# Engineering a Nanobody Against a Thioredoxin Domain-Containing Protein

The starting design was a nanobody (VHH) modelled against a thioredoxin domain-containing protein, possibly a single domain of it. All structures and binding outcomes here came from computation, not measurement.

Target sequence: MNGKVSRNPMSIRTHLQSKDLERIQDNYIIFGYTPFCGTCKLAEKMLDIVNMSLKLDILKLDLNYYESLSTQYKISSVPVLIIVKDNEVVDTIFRFESVTSIYEILSKSIDE

Starting nanobody: EVQLVESGGGLVQPGGSLTLSCAASGFTFSRSSLAWYRQAPGKKRELVAGIYRTGRTEYADSVKGRFTISRDNAKNSVYLQMNSLRAEDTAVYYCAASVKSPDGHQDRQYWGQGTLVTVSS

In silico complex, binder last:
Amino acid sequence: MNGKVSRNPMSIRTHLQSKDLERIQDNYIIFGYTPFCGTCKLAEKMLDIVNMSLKLDILKLDLNYYESLSTQYKISSVPVLIIVKDNEVVDTIFRFESVTSIYEILSKSIDE
Amino acid sequence: EVQLVESGGGLVQPGGSLTLSCAASGFTFSRSSLAWYRQAPGKKRELVAGIYRTGRTEYADSVKGRFTISRDNAKNSVYLQMNSLRAEDTAVYYCAASVKSPDGHQDRQYWGQGTLVTVSS
Repeated sequence: MNGKVSRNPMSIRTHLQSKDLERIQDNYIIFGYTPFCGTCKLAEKMLDIVNMSLKLDILKLDLNYYESLSTQYKISSVPVLIIVKDNEVVDTIFRFESVTSIYEILSKSIDE
Repeated sequence: EVQLVESGGGLVQPGGSLTLSCAASGFTFSRSSLAWYRQAPGKKRELVAGIYRTGRTEYADSVKGRFTISRDNAKNSVYLQMNSLRAEDTAVYYCAASVKSPDGHQDRQYWGQGTLVTVSS
């Protein structure tokens, strides 16, 4: 109703496309990549292994089609994990060192 | 300092040809992937063509058979040969590089400033 003080242009949802919004609720993970990114392919493989266990909602986005997202959250490198809880970004992670380290990071973000 | 400098843009008639060049510096060129993107007024930036470190190429459907991306590692340069140009190819063309970080866990994304291609009858 009154967005004039709490402007929702900063909401993560404003940067997503309608097809993305249909696949998520309030808590999810964004995996940001670009084509021709060698480290992105390895990171995606690690993430998929971790998610076989954690079963998180993961939205994989080619950031070339999400420039406003990159601008707002200052993303200049890929791959990146963006952790969203209650429709708010709570962390951004740029280092994909191992399956174990990713598992630990994402397990903590669940806070379960 | 990473730099990507595009050149070769200009005005050309439909059916014509143009070669874009991109000179790169500040990274190990042979160990990076390069791409050309374009952005027409009022439209989203779109991938045109890309070339992997290995020389493997990929093209947008709209340019297949008309455009050819190539690289010359000795000259730290990537090229876009554009043939059979159409009005819809009018755009600012950007050179981009995906450059692996020193720790090997990320790629940094770098962009040139762009070169304007106008196809007008």

Residues are numbered sequentially along each chain, without an antibody scheme. The nanobody surrounded target Phe36 with Ser33 and Ala35 of CDR1, Leu47 of the framework, and Tyr52 and Glu58 of CDR2. Framework Tyr37 hydrogen-bonded to target Asn64, and framework Arg45 formed a salt bridge with target Glu67. CDR3 lay across target Thr34, Cys37 and Thr39 and the loops spanning Ser76 to Val78 and Phe94 to Glu97.

Each design was made from the best one so far, called the parent sequence, and compared with it.

## 1. Q106S/D107Y

Should Q106S/D107Y be adopted, the target was predicted to be held far more weakly. In CDR3, Gln106 had hydrogen-bonded to target Ser77 and touched Phe94, while Asp107 had bonded to target Thr39 and paired backbones with Val78. The variant could not be placed reliably, so its contacts were unknown, and neither mutation could be blamed alone.

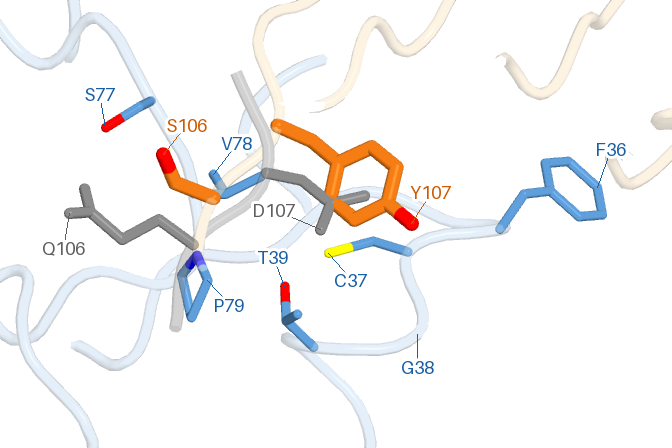
Q106S/D107Y is shown with old side chains in gray, new ones in orange, and target residues, including Thr39, Ser77 and Val78, in blue. Here and below, any dashes link polar atoms that lie close in one sampled model; only those that persist from model to model count as bonds in the text.

## 2. I51W/D103Q

With I51W/D103Q in place, predicted binding was weaker than for the parent sequence. Ile51 of CDR2 had only grazed target Phe36, whereas Asp103 of CDR3 had formed a salt bridge with target Arg95. No dependable model emerged. Removing the charge or accommodating a bulky tryptophan might each have been costly.

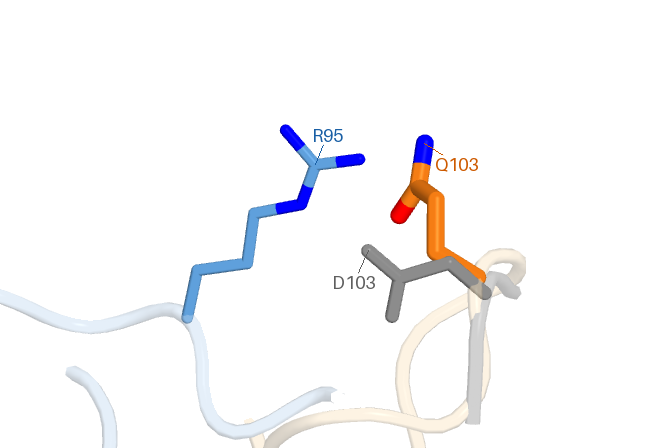
D103Q is shown beside target Arg95.

## 3. G50Y/E58M

Against the parent sequence, the G50Y/E58M variant roughly tied on predicted affinity. In CDR2, Tyr50 lay against target Pro35 and Phe36, where glycine had hardly reached, but Met58 lost the glutamate's contact with Phe36. Nanobody Tyr37 and Ala96 met that ring as Leu47 left it, suggesting that packing was redistributed without net benefit.

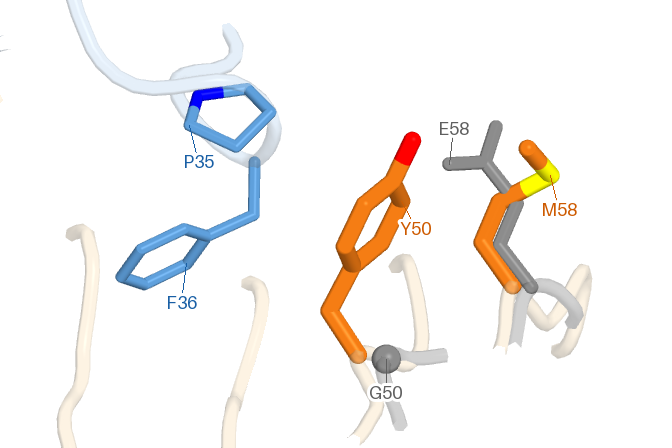
G50Y/E58M is shown with target Pro35 and Phe36.

## 4. D107Q/Q109N

Were D107Q/Q109N adopted, the target was expected to be held about as tightly. Gln107 kept the contacts with target Cys37, Thr39 and Val78 and bonded to the backbone of Gly38 and Thr39. The shorter Asn109, also in CDR3, exchanged contacts with target Thr34, Ser76 and Val78 for a hydrogen bond to Asn64. Gains and losses may have cancelled, and the parent sequence was kept.

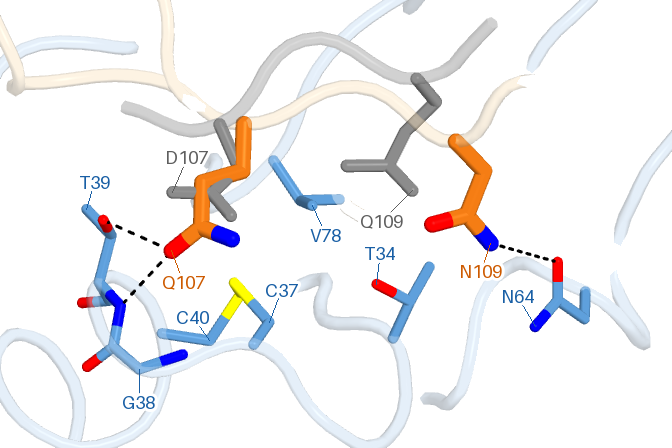
D107Q/Q109N is shown with target Thr34, Gly38, Thr39, Asn64 and Val78.

## 5. Q106L/Q109R

With Q106L/Q109R in place, computed binding was far weaker than for the parent sequence. The nanobody's glutamines had hydrogen-bonded to target Ser77 and Thr34, respectively. A leucine side chain cannot form such bonds, and arginine adds length and charge, but without a trustworthy structure these remained only possible causes.

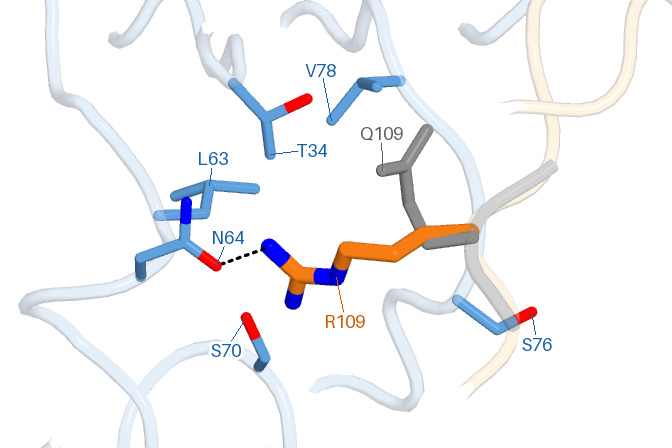
Q109R is shown among target Thr34, Asn64, Ser76 and Val78.

## 6. H105Y

Against the parent sequence, the H105Y variant won on predicted affinity. His105 of CDR3 had rested against target Glu97 alone, whereas tyrosine extended across Arg95, Phe96 and Glu97. The larger ring probably covered this loop more fully. Elsewhere, target Lys41 gained a hydrogen bond from nanobody Tyr52 but also came near the like-charged Arg56 of CDR2. H105Y was carried forward.

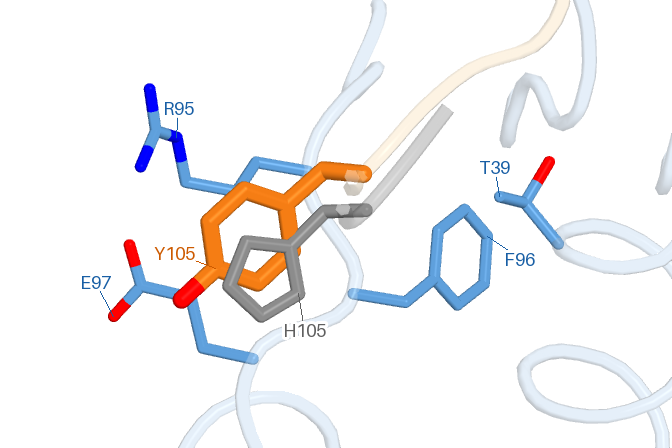
H105Y is shown beside target Arg95, Phe96 and Glu97.

## 7. E58V/Q106G

Should E58V/Q106G be adopted, the model indicated a weaker hold on the target. Nanobody Val58 preserved the contact with target Phe36. Gly106, however, gave up glutamine's packing and hydrogen bonds at target Ser77 and Phe94, merely brushing Thr39, Val78 and Pro79. The missing side chain, perhaps with added loop flexibility, seemed the likelier cause, although it was not tested alone.

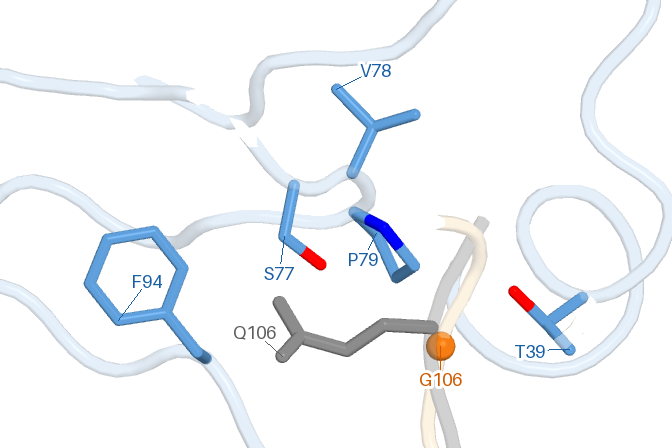
Q106G is shown with target Ser77, Val78, Pro79 and Phe94.

## 8. R108N

With R108N in place, predicted binding was about the same as for the parent sequence. Both arginine and asparagine at this CDR3 position only skimmed target Ser76 and Ser77, so the positive charge apparently contributed little. The mutation was not retained.

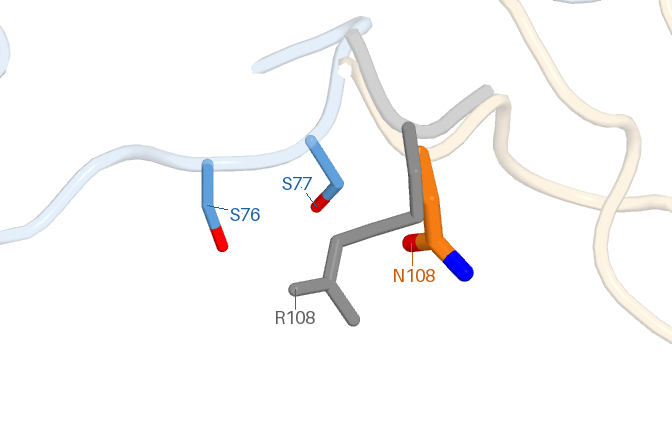
R108N is shown near target Ser76 and Ser77.

## 9. D107R

Against the parent sequence, the D107R variant lost heavily on predicted affinity. Nanobody Asp107 had touched target Cys37 and hydrogen-bonded to Thr39 and Val78, but the arginine variant found no reliable placement. Target Gly38 and Thr39 begin a helix, where exposed backbone NH groups generally welcome hydrogen-bond acceptors and negative charge. A long, positive side chain plausibly conflicted with that setting.

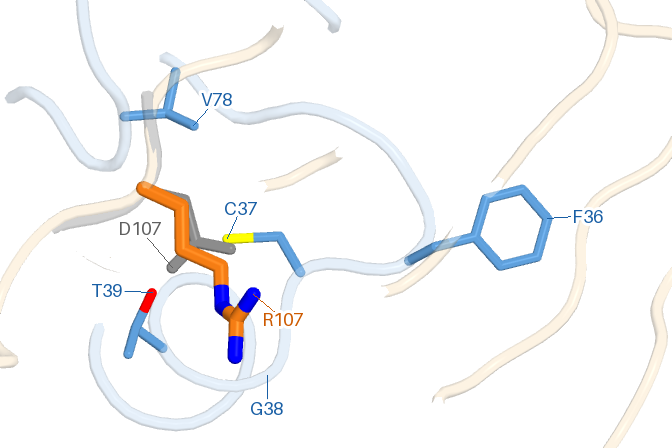
D107R is shown with target Cys37, Gly38, Thr39 and Val78.

## 10. D107E/Q109T

With D107E/Q109T adopted, the target was predicted to be held more tightly. Nanobody Glu107 kept bonds to target Thr39 and Val78 and also reached the backbone of Gly38 and Thr39, as though its extra methylene let the carboxylate cap the helix. Thr109 surrendered glutamine's bond to target Thr34 and its packing on Val78, while nanobody Gln106 gained a bond to the backbone of target Pro79.

Glutamine at 107 had made similar contacts in design 4 without a gain, hinting that charge mattered, but the accompanying mutations at 109 differed. Both D107E and Q109T were carried forward.

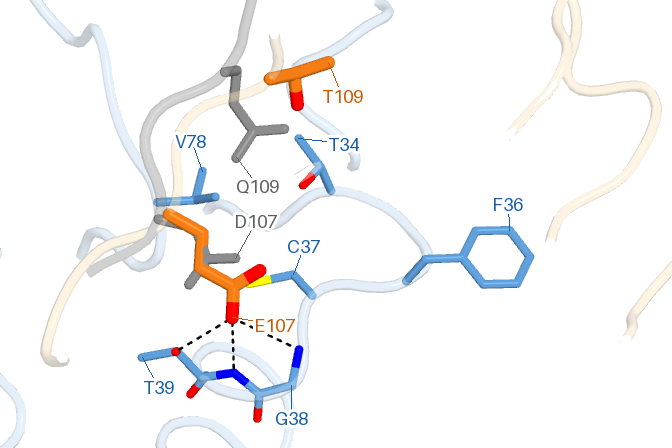
D107E/Q109T is shown with target Thr34, Gly38, Thr39 and Val78.

## 11. Y105R

With Y105R in place, modelled binding was about level with the parent sequence. Nanobody Arg105 replaced tyrosine's broad packing with a salt bridge to target Glu97. It also approached the positive target Arg95, which lost its salt bridge to nanobody Asp103. Attraction and repulsion may have balanced, and tyrosine stayed.

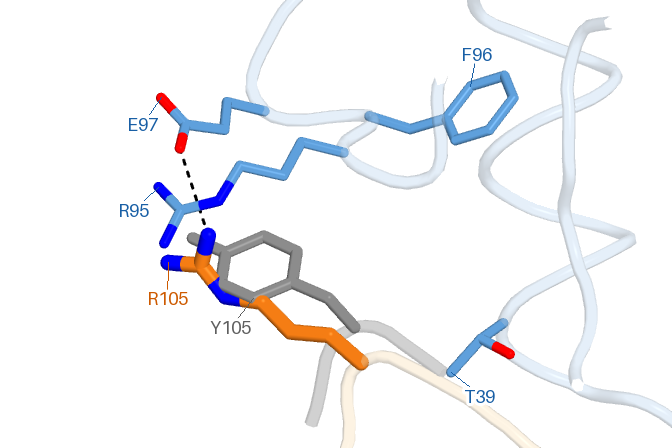
Y105R is shown beside target Arg95, Phe96 and Glu97.

## 12. S101T/Q106T

Against the parent sequence, the S101T/Q106T variant won on computed affinity. In CDR3, Thr101 lightly touched target Ser77, whereas serine had made no lasting contact. Thr106 lost glutamine's bonds to the backbone of target Pro79 and Phe94, but kept the Ser77 hydrogen bond and extended its packing from Ser77 and Phe94 to Val78 and Pro79. Threonine's hydroxyl and methyl groups seemed suited to this partly polar, partly hydrophobic site. The mutations were not separated, and both were carried forward.

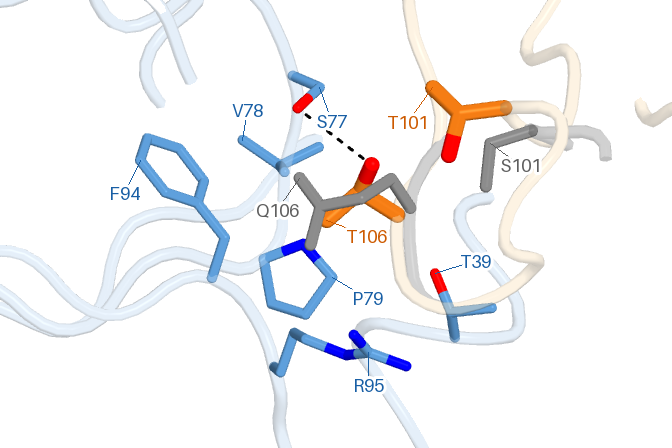
S101T/Q106T is shown with target Ser77, Val78, Pro79 and Phe94.

## 13. S33Y/E107H

Were S33Y/E107H adopted, a much weaker hold on the target was expected. Tyr33 of CDR1 still touched target Phe36 but lacked serine's bond to its backbone. Nanobody His107 remained bonded to target Thr39 and Val78, yet no longer to the backbone of Gly38 and Thr39. Added packing, including nanobody Ala35 on target Phe36, apparently could not offset the combined losses.

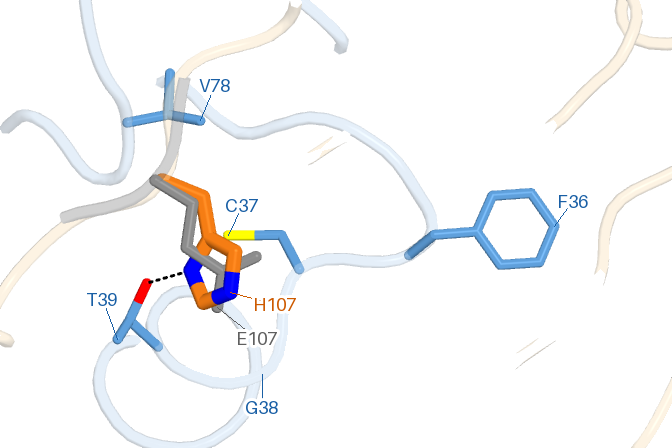
E107H is shown with target Cys37, Gly38, Thr39 and Val78.

## 14. E107Y/R108D

With E107Y/R108D in place, predicted binding was weaker than for the parent sequence. Nanobody Tyr107 lay against target Cys37, Gly38 and Thr39 and kept the backbone pairing with Val78, but made no hydrogen bonds to the helix. Asp108, unlike the peripheral arginine, bonded to target Ser77, while nanobody Thr106 lost its own Ser77 bond and its contact with target Pro79. Either disturbance could have contributed.

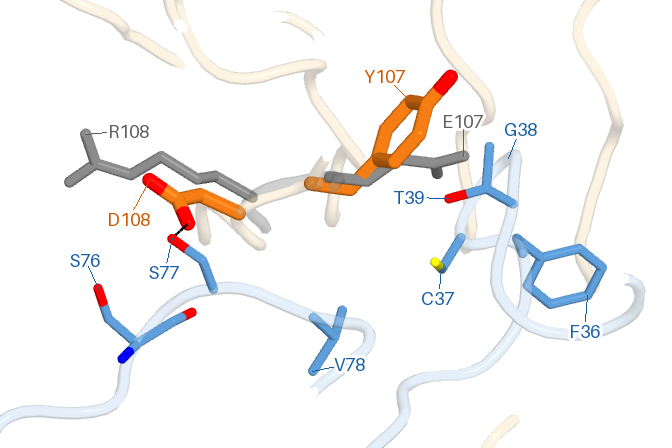
E107Y/R108D is shown with target Gly38, Thr39, Ser77 and Val78.

## 15. G50V/R108L

Against the parent sequence, the G50V/R108L variant lost on predicted affinity. Nanobody Val50 and Leu108 pressed against target Phe36 and Ser77, respectively, where their predecessors had scarcely met the target. Nanobody Ala35, Tyr37 and Ala96 also reached Phe36, but Leu47 and Glu58 left it, and Thr106 parted from target Pro79. These mixed changes did not clearly explain the decline.

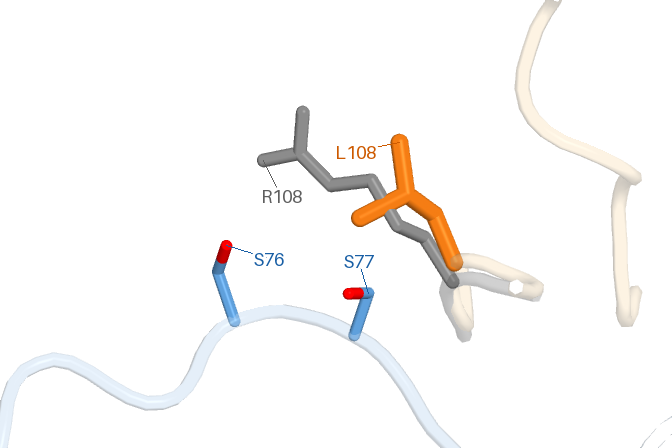
R108L is shown near target Ser76 and Ser77.

## 16. S98A/E107S

Should S98A/E107S be adopted, the target was predicted to be held more weakly. Position 98 of CDR3 made only marginal contact with target Phe36 before and after. Ser107 kept bonds to target Thr39 and Val78 but lost the packing on Cys37 and Thr39 and the bonds to the helix backbone. Serine was probably too short to replace glutamate, although S98A could have shared responsibility.

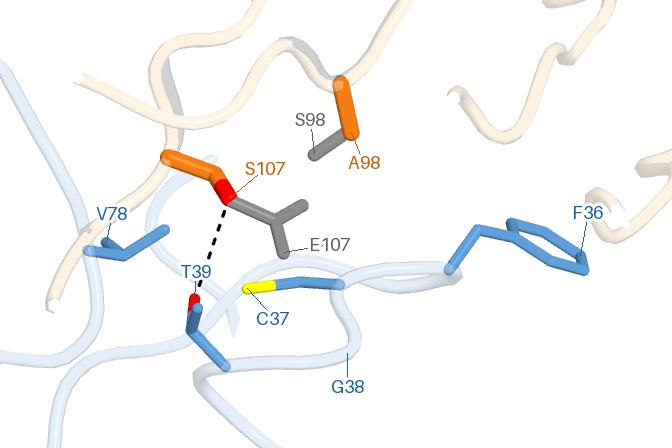
S98A/E107S is shown with target Phe36, Cys37, Gly38 and Thr39.

## The final design and the target's preferences

Design 12 was the best overall. It carried S101T/H105Y/Q106T/D107E/Q109T, all in CDR3, and was predicted to bind far better than the starting design, with a confidently modelled interface.

Final nanobody: EVQLVESGGGLVQPGGSLTLSCAASGFTFSRSSLAWYRQAPGKKRELVAGIYRTGRTEYADSVKGRFTISRDNAKNSVYLQMNSLRAEDTAVYYCAASVKTPDGYTERTYWGQGTLVTVSS

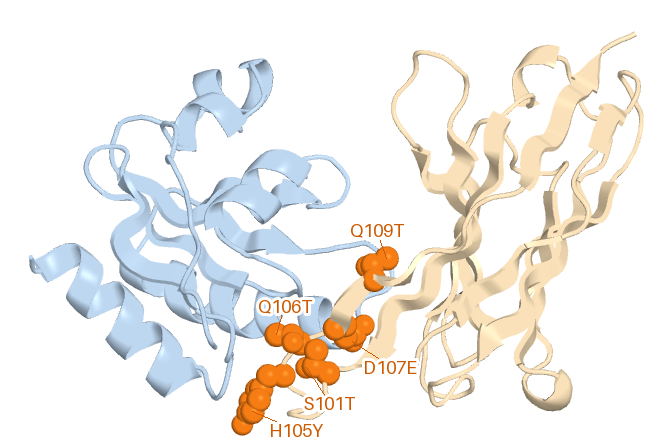
The final complex is shown with the target in pale blue, the nanobody in pale orange, and side chains that differ from the start as orange spheres.

The predictions favored an interface centred on nanobody positions 105 to 107. At 105, tyrosine along target Arg95 to Glu97 improved on histidine, and arginine did about as well. At 106, the preferred design had threonine, which both bonded to target Ser77 and fitted against Val78, Pro79 and Phe94. At 107, it had glutamate, an acceptor long enough to reach the backbone of target Gly38 and Thr39. In support, nanobody Ser33, Leu47, Tyr52 and Glu58 enclosed target Phe36, while framework Tyr37 and Arg45 engaged target Asn64 and Glu67.

The predictions argued most directly against arginine at nanobody position 107. Designs with tyrosine, histidine or serine there, or with glycine, serine or leucine at 106, also fared worse, though each carried a second mutation. Designs adding bulk around target Phe36 brought no predicted gain. Overall, the models favored added packing only where the hydrogen bonds from positions 106 and 107 to target Ser77 and Thr39 were preserved.